Mutating a minibinder against a Rubinisphaera protein

The target was a carboxypeptidase regulatory-like domain-containing protein from Rubinisphaera.

Target sequence: MAACLLALSCVTGCGGGDGPELATVSGTVTLNGQPLHGAVVTFLPKSGGRPAMANTDEDGHFKLNYSSTEMGGVAGSNTVRVSKQEAKPDGSGQQELIPEKYNEQSSLEYEVKPGRNDFEISLESK

Starting minibinder: MSIYEIFYDLFEDLLNELKEEELTEEEEEEFKEEAQSAYNYAEKFNLNSDEIELLAIVFYRQFIEKIRRARRQ

The two are predicted to dock like this:
């Protein structure tokens, strides 16, 4: 009956972590249906703490980094920001290529579950 | 020290680490351009020092993977 004593799996229950619960987060970002490369993707946990970040590759893929030594994002609800800025051709400064509703005033929210997460983030310029 | 100076120090350290990759002059210039992109992001969103450090690492890792991919063909 109580053969759930196969709780030998508590070998995986290392205590002592002070940081938040991290989960693996990857995904793909598109703008108007096209892969968005060179964009910064930021996951800001609603629980607080430091944001996790990634840069999208040429296929629009990203893998989230929590710190210099840890990958992933904070489990729970996260506000997500996507930004891609380029210098203006005339040298007068920089321009943001992504609408404010996805960065400065982002309302994007994703729930990061324990374990592995793979999100498709589809953005539209209007 | 200003956020600009902190960011420059971080990217200068990363550029020094990249010397073991034996970057061409074109690759070094590309890295500096990408670093400028990262700085623009940090400035726009008023990132603090911990966030700037993470952003620099994110850009560095992406750049390294891009270079190694190109060299593998």
């Amino acid at each position: 009956m109580a053969a759930c004593l196969l709780a030998l799996s508590c070998v995986t229950g290392c205590g002592g972590g002070d940081g938040p619960e991290l989960a693996t987060v990857s995904g793909t970002v598109t703008l108007n249906g096209q892969p968005l490369h060179g964009a910064v993707v930021t996951f800001l946990p609603k629980s607080g703490g430091r944001p996790a970040m990634a840069n999208t590759d040429e296929d629009g893929h990203f893998k989230l980094n929590y710190s210099s030594t840890e990958m992933g994002g904070v489990a729970g609800s996260n506000t997500v920001r996507v930004s891609k800025q380029e210098a203006k051709p005339d040298g007068s400064g920089q321009q943001e290529l992504i609408p404010e509703k996805y960065n400065e005033q982002s309302s994007l929210e994703y729930e990061v579950k324990p374990g592995r997460n793979d999100f498709e983030i589809s953005l539209e310029s209007k | 020290m200003s956020i600009y100076e902190i960011f420059y120090d971080l990217f200068e350290d990363l550029l020094n680490e990249l010397k073991e990759e034996e970057l061409t002059e074109e690759e070094e210039e590309e890295f500096k351009e990408e670093a400028q992109s990262a700085y623009n992001y940090a400035e726009k969103f008023n990132l603090n020092s911990d966030e700037i450090e993470l952003l620099a690492i994110v850009f560095y890792r992406q750049f390294i993977e891009k270079i190694r991919r190109a060299r593998r063909q």

All structures and binding outcomes here were predicted by computer, not measured.

Round 1 paired Y41F with L47V. The binder's Tyr41, on helix 2, lay against target Val40 and Ser83 and hydrogen-bonded to Thr42, while its loop residue Leu47 touched target Met53. Predicted affinity fell sharply, and the starting design remained the current lead. Phe41 kept its neighbors without the hydrogen bond, Val47 hardly reached Met53, and binder Asn40 lost its bond to target Gln94. Valine may have been too short, though neither mutation was tested alone.

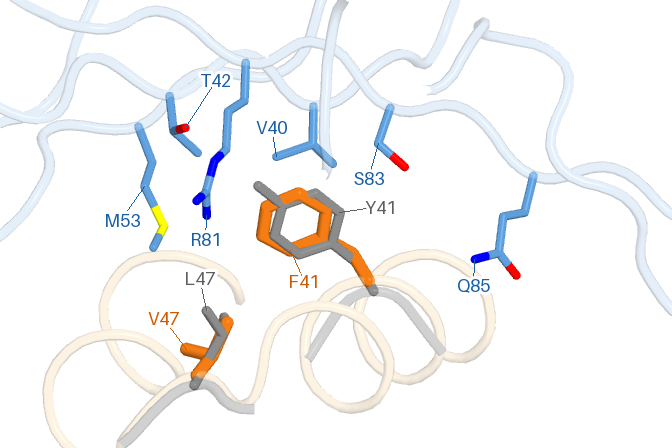
Y41F and L47V near target Val40, Thr42, Met53 and Ser83, with old side chains gray, new ones orange and target residues blue. In every panel, a dashed line is a polar contact in that particular model; the discussion ignores those that don't recur across predictions.

Round 2 made F59H and Q62V on helix 3. Phe59 had touched target Val40, and Gln62 had met Asn55 and Asp57, hydrogen-bonding to the target backbone at Asn55 and Thr56. The variant was expected to be a stronger binder and became the current lead. His59 settled against Asn55, perhaps a good partner for a polar ring. Val62 still touched Asn55 and Asp57, suggesting the backbone bonds were dispensable.

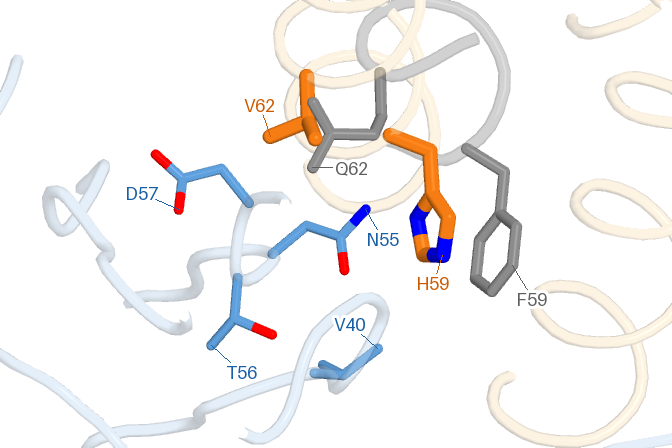
F59H and Q62V beside target Val40, Asn55, Thr56 and Asp57.

Round 3 tried E51R and V58Y, also on helix 3. Glu51 had rested on target Pro51 and Met53, and Val58 on Met53, Ala54, Asn55 and Asn65. The pair was predicted to weaken binding greatly and was dropped. No reliable bound structure emerged, but tyrosine may have been too bulky to lie against the target strand, and arginine may have been repelled by target Arg50.

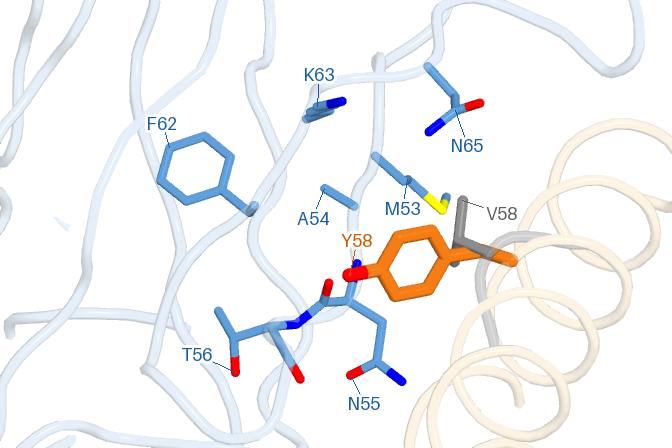
V58Y laid onto the earlier design's pose, near target Met53, Ala54, Asn55 and Asn65.

In round 4, E53D and V62I altered helix 3 where Glu53 grazed target Ser68 and Val62 met Asn55 and Asp57. Predicted affinity decreased, so the current lead stood. Asp53 had no lasting contact, Ile62 kept only Asn55, and binder His59 and Asn40 lost touch with target Asn55 and Gln85, respectively. The larger isoleucine possibly disturbed the local fit.

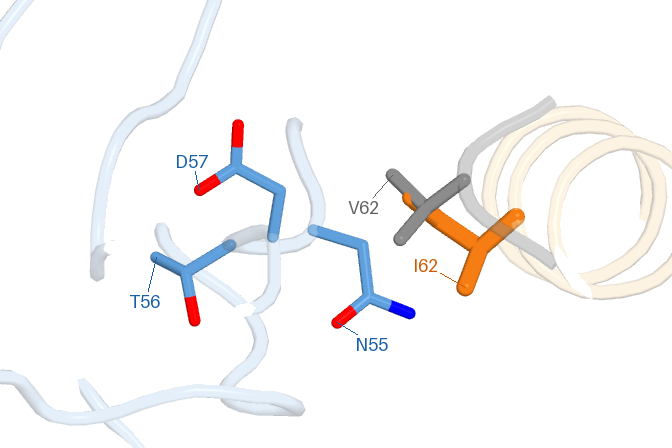
V62I with target Asn55, Thr56 and Asp57.

Round 5 combined Q36A and Y41F on helix 2. Gln36 had only brushed target Gln94, while Tyr41 had contacted Val40, Ser83 and Thr42. Predicted affinity rose, and both mutations were carried forward. Ala36 remained marginal and Phe41 lay on Val40 and Ser83. Elsewhere, binder Glu53 settled onto target Ser68 and binder Leu54 reached Ala52. The tyrosine hydroxyl thus seemed unnecessary, pointing to L47V as the likelier problem in round 1.

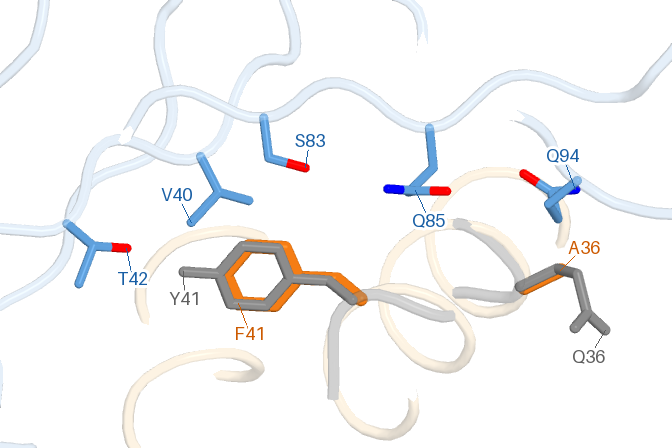
Q36A and Y41F among target Val40, Thr42, Ser83 and Gln94.

Round 6 introduced F41H and E51P. Phe41 had covered target Val40 and Ser83, and Glu51 had touched Pro51 and Met53. This design was expected to be a much weaker binder and was discarded. His41 retained only Val40, and the new proline only the target's Pro51. A smaller, more polar ring probably suited the Val40 patch less well, and proline lacked glutamate's reach toward Met53.

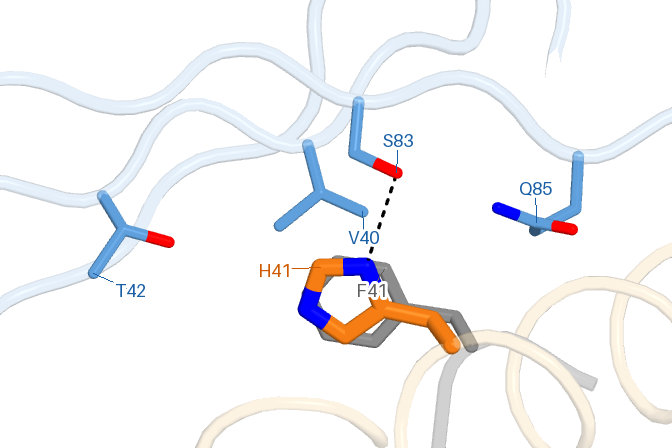
F41H near target Val40, Thr42, Ser83 and Gln85.

Round 7 brought S37N and N40A to helix 2. Ser37 had touched target Gln85 and hydrogen-bonded to Gln94, while Asn40 had touched both and bonded to Gln85. The mutations were predicted to strengthen binding and joined the current lead. Asn37 kept serine's contacts, reached target Glu86 and added a hydrogen bond to the Gln85 backbone. Ala40 still met both glutamines. The longer amide at 37 plausibly reached the target's strand better, with alanine leaving it room.

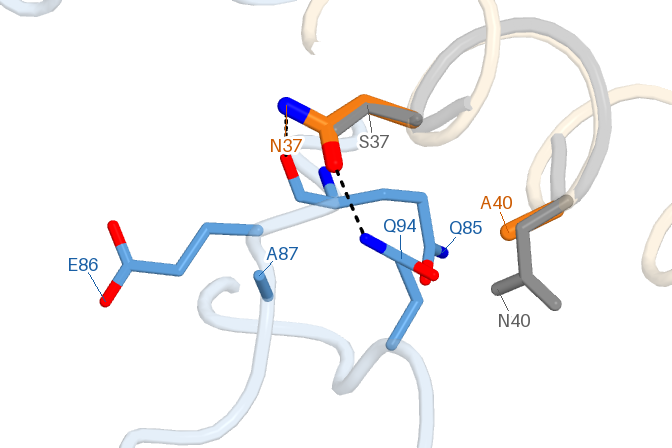
S37N and N40A beside target Gln85, Glu86, Ala87 and Gln94.

Round 8 tested Y8D and H59F. Tyr8, on helix 1, had no consistent target contact, and His59 leaned on target Asn55. Predicted affinity fell, and neither was kept. Asp8 stayed out of the interface, while Phe59 touched both Val40 and Asn55. However, binder Phe45 lost target Asn103, and binder Leu54 lost Ala52 and Tyr66, so the helices may have shifted unfavorably.

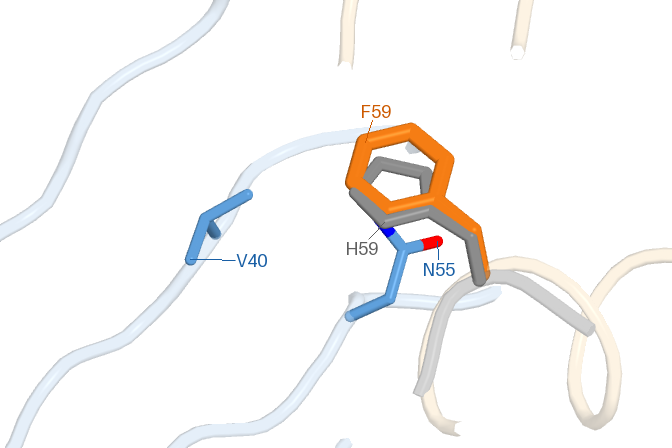
H59F with target Val40 and Asn55.

Round 9 joined N37I to L54Y. Asn37 had hydrogen-bonded to target Gln85 and Gln94, and Leu54, on helix 3, had nestled among Ala52, Met53, Asn65, Tyr66 and Ser67. A large decrease in predicted affinity left the current lead in place. The variant could not be placed with confidence. Isoleucine's side chain cannot form those hydrogen bonds, and tyrosine may have overfilled leucine's niche.

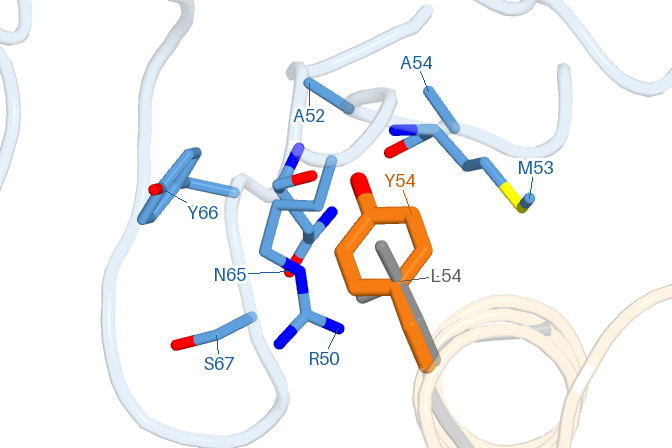
L54Y laid onto the earlier design's pose, among target Ala52, Met53, Asn65, Tyr66 and Ser67.

In round 10 came A36H and L55F. Ala36 had skimmed target Gln94, and Leu55, on helix 3, had bridged target Val40 and Met53. Binding was predicted to weaken severely, and the pair was set aside. There was no dependable structure to explain why, though a rigid ring might not fit between those hydrophobic residues as leucine did.

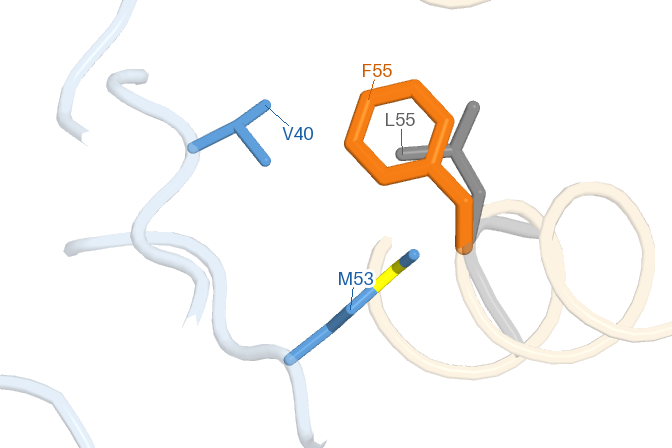
L55F next to target Val40 and Met53.

Round 11 made A36E and H59F, where Ala36 lay at the fringe of target Gln94 and His59 touched Asn55. The result was expected to be a weaker binder and was not retained. Glu36 scarcely met Gln94, Phe59 again contacted Val40 and Asn55, and binder Phe45 again lost target Asn103. Together with rounds 2 and 8, this suggested that histidine suited the site better than phenylalanine, despite the latter's added hydrophobic contact.

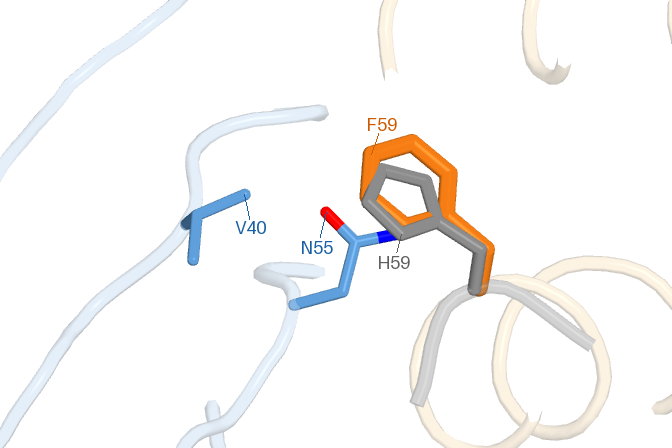
H59F alongside target Val40 and Asn55.

Round 12 paired A36Y with V58F. Ala36 had little contact with target Gln94, whereas Val58 sat against Met53, Ala54, Asn55 and Asn65. Predicted affinity fell steeply, so the current lead held. No trustworthy binding arrangement was found. As in round 3, an aromatic ring at 58 probably needed more space than the target strand allowed.

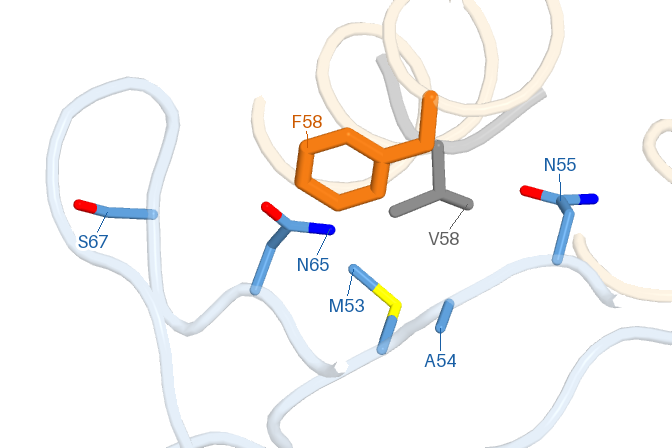
V58F near target Met53, Ala54, Asn55, Asn65 and Ser67.

Round 13 tried F41V and E51F. Phe41 had rested on target Val40 and Ser83, and Glu51 on Pro51 and Met53. The pair was predicted to weaken binding substantially and was dropped. Both replacements kept those partners, with Val41 adding target Gln85 and Phe51 adding Arg50. Yet the binder lost hydrogen bonds from Asn37 to the Gln85 backbone and from its own Asp50 backbone to Arg50, and Leu47 left Met53. The local gains apparently cost the wider fit.

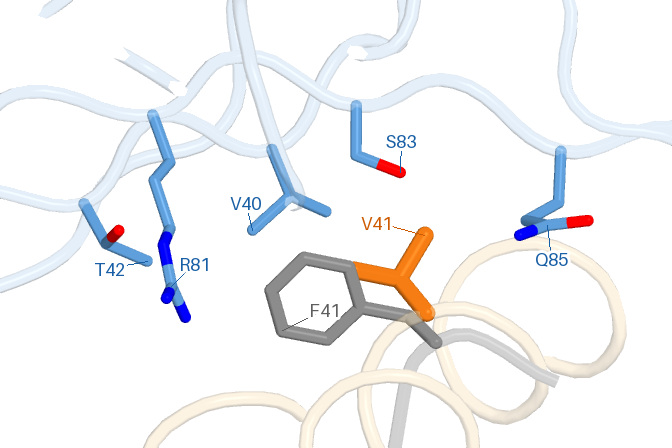
F41V among target Val40, Thr42, Ser83 and Gln85.

Round 14 introduced L47M and H59M, at residues touching target Met53 and Asn55, respectively. Predicted affinity decreased, and the current lead was unchanged. Met47 still met Met53, but Met59 only grazed Asn55, and binder Leu55 lost Met53. Flexible methionines may have held these spots less firmly.

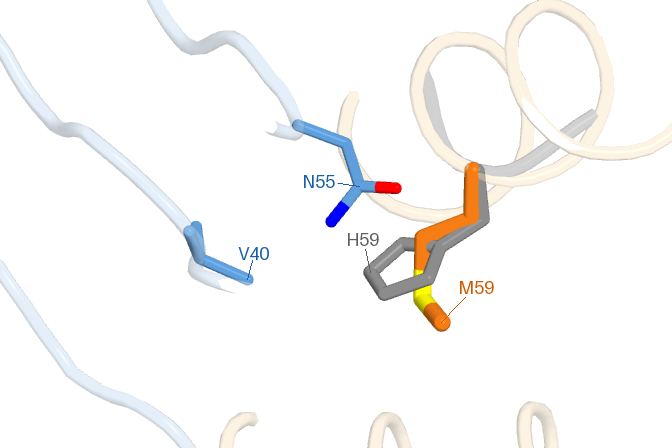
H59M with target Val40 and Asn55.

Round 15 applied L47W and H59W, again replacing the leucine on target Met53 and the histidine on Asn55. This variant was expected to be a far weaker binder and was rejected. Trp47 touched target Thr42 and Met53, while Trp59 traded Asn55 for Val40. Binder Asn37 lost its bond to Gln94, and binder Glu53 and Leu54 lost Ser68 and Ala52, as though the large rings had pushed the helices out of position.

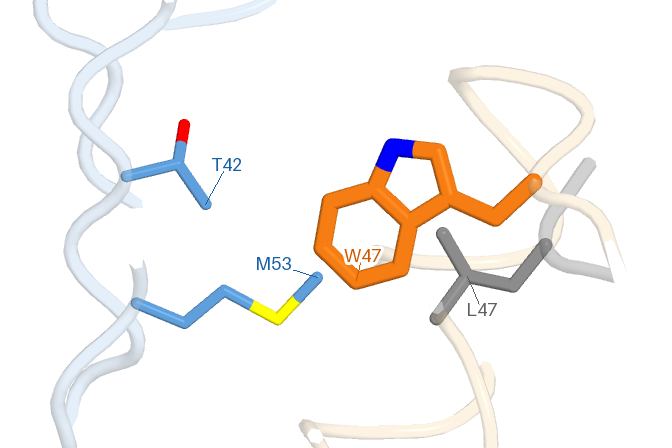
L47W beside target Thr42 and Met53.

Round 16 combined F45L and K66P. Phe45, on helix 2, had lain against target Arg81, Asn103 and Glu104, and Lys66, on helix 3, against Glu58. Predicted affinity fell a long way, and neither mutation was adopted. Leu45 lost Asn103, Pro66 made no stable contact, and binder His59 and Val62 lost target Asn55 and Asp57, respectively. Proline likely distorted the helix while removing a positive charge near Glu58, and leucine offered less surface than the ring.

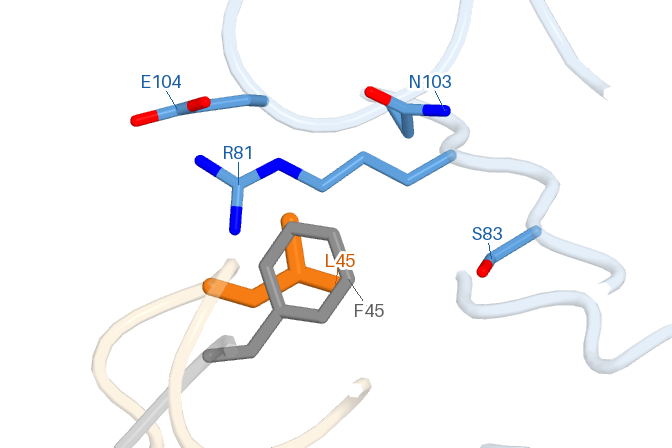
F45L near target Arg81, Ser83, Asn103 and Glu104.

The best design was the one from round 7, carrying Q36A, S37N, N40A, Y41F, F59H and Q62V. It was expected to be a much stronger binder than the start, with a confidently modelled interface.

Final sequence: MSIYEIFYDLFEDLLNELKEEELTEEEEEEFKEEAANAYAFAEKFNLNSDEIELLAIVHYRVFIEKIRRARRQ

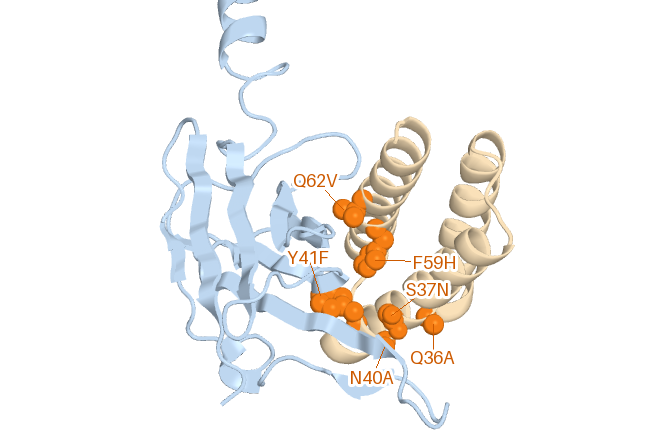
The final complex, with the target pale blue, the binder pale orange and side chains that differ from the start as orange spheres.

Against this target, the predictions favored aliphatic side chains of modest size around its Met53, supplied by binder Leu47, Leu54, Leu55 and Val58. Aromatic rings suited helix 2, with Phe41 on target Val40 and Ser83, and Phe45 on target Arg81, Asn103 and Glu104. Around this core, the predictions preferred binder Asn37 bonding to target Gln85 and Gln94, a small Ala40 beside it, and a polar His59 and compact Val62 over target Asn55. Binder Lys44 formed a salt bridge with target Glu96, and binder Arg61 hydrogen-bonded to Asn65 and the Ser68 backbone, though neither was varied.

The predictions disfavored designs with aromatic bulk at binder positions 47, 54, 55 or 58, smaller replacements for Phe41, Phe45 or Leu47, hydrophobic replacements for His59, substitutions of Glu51, or proline in helix 3. Because mutations always came in pairs, each of these preferences remained an inference.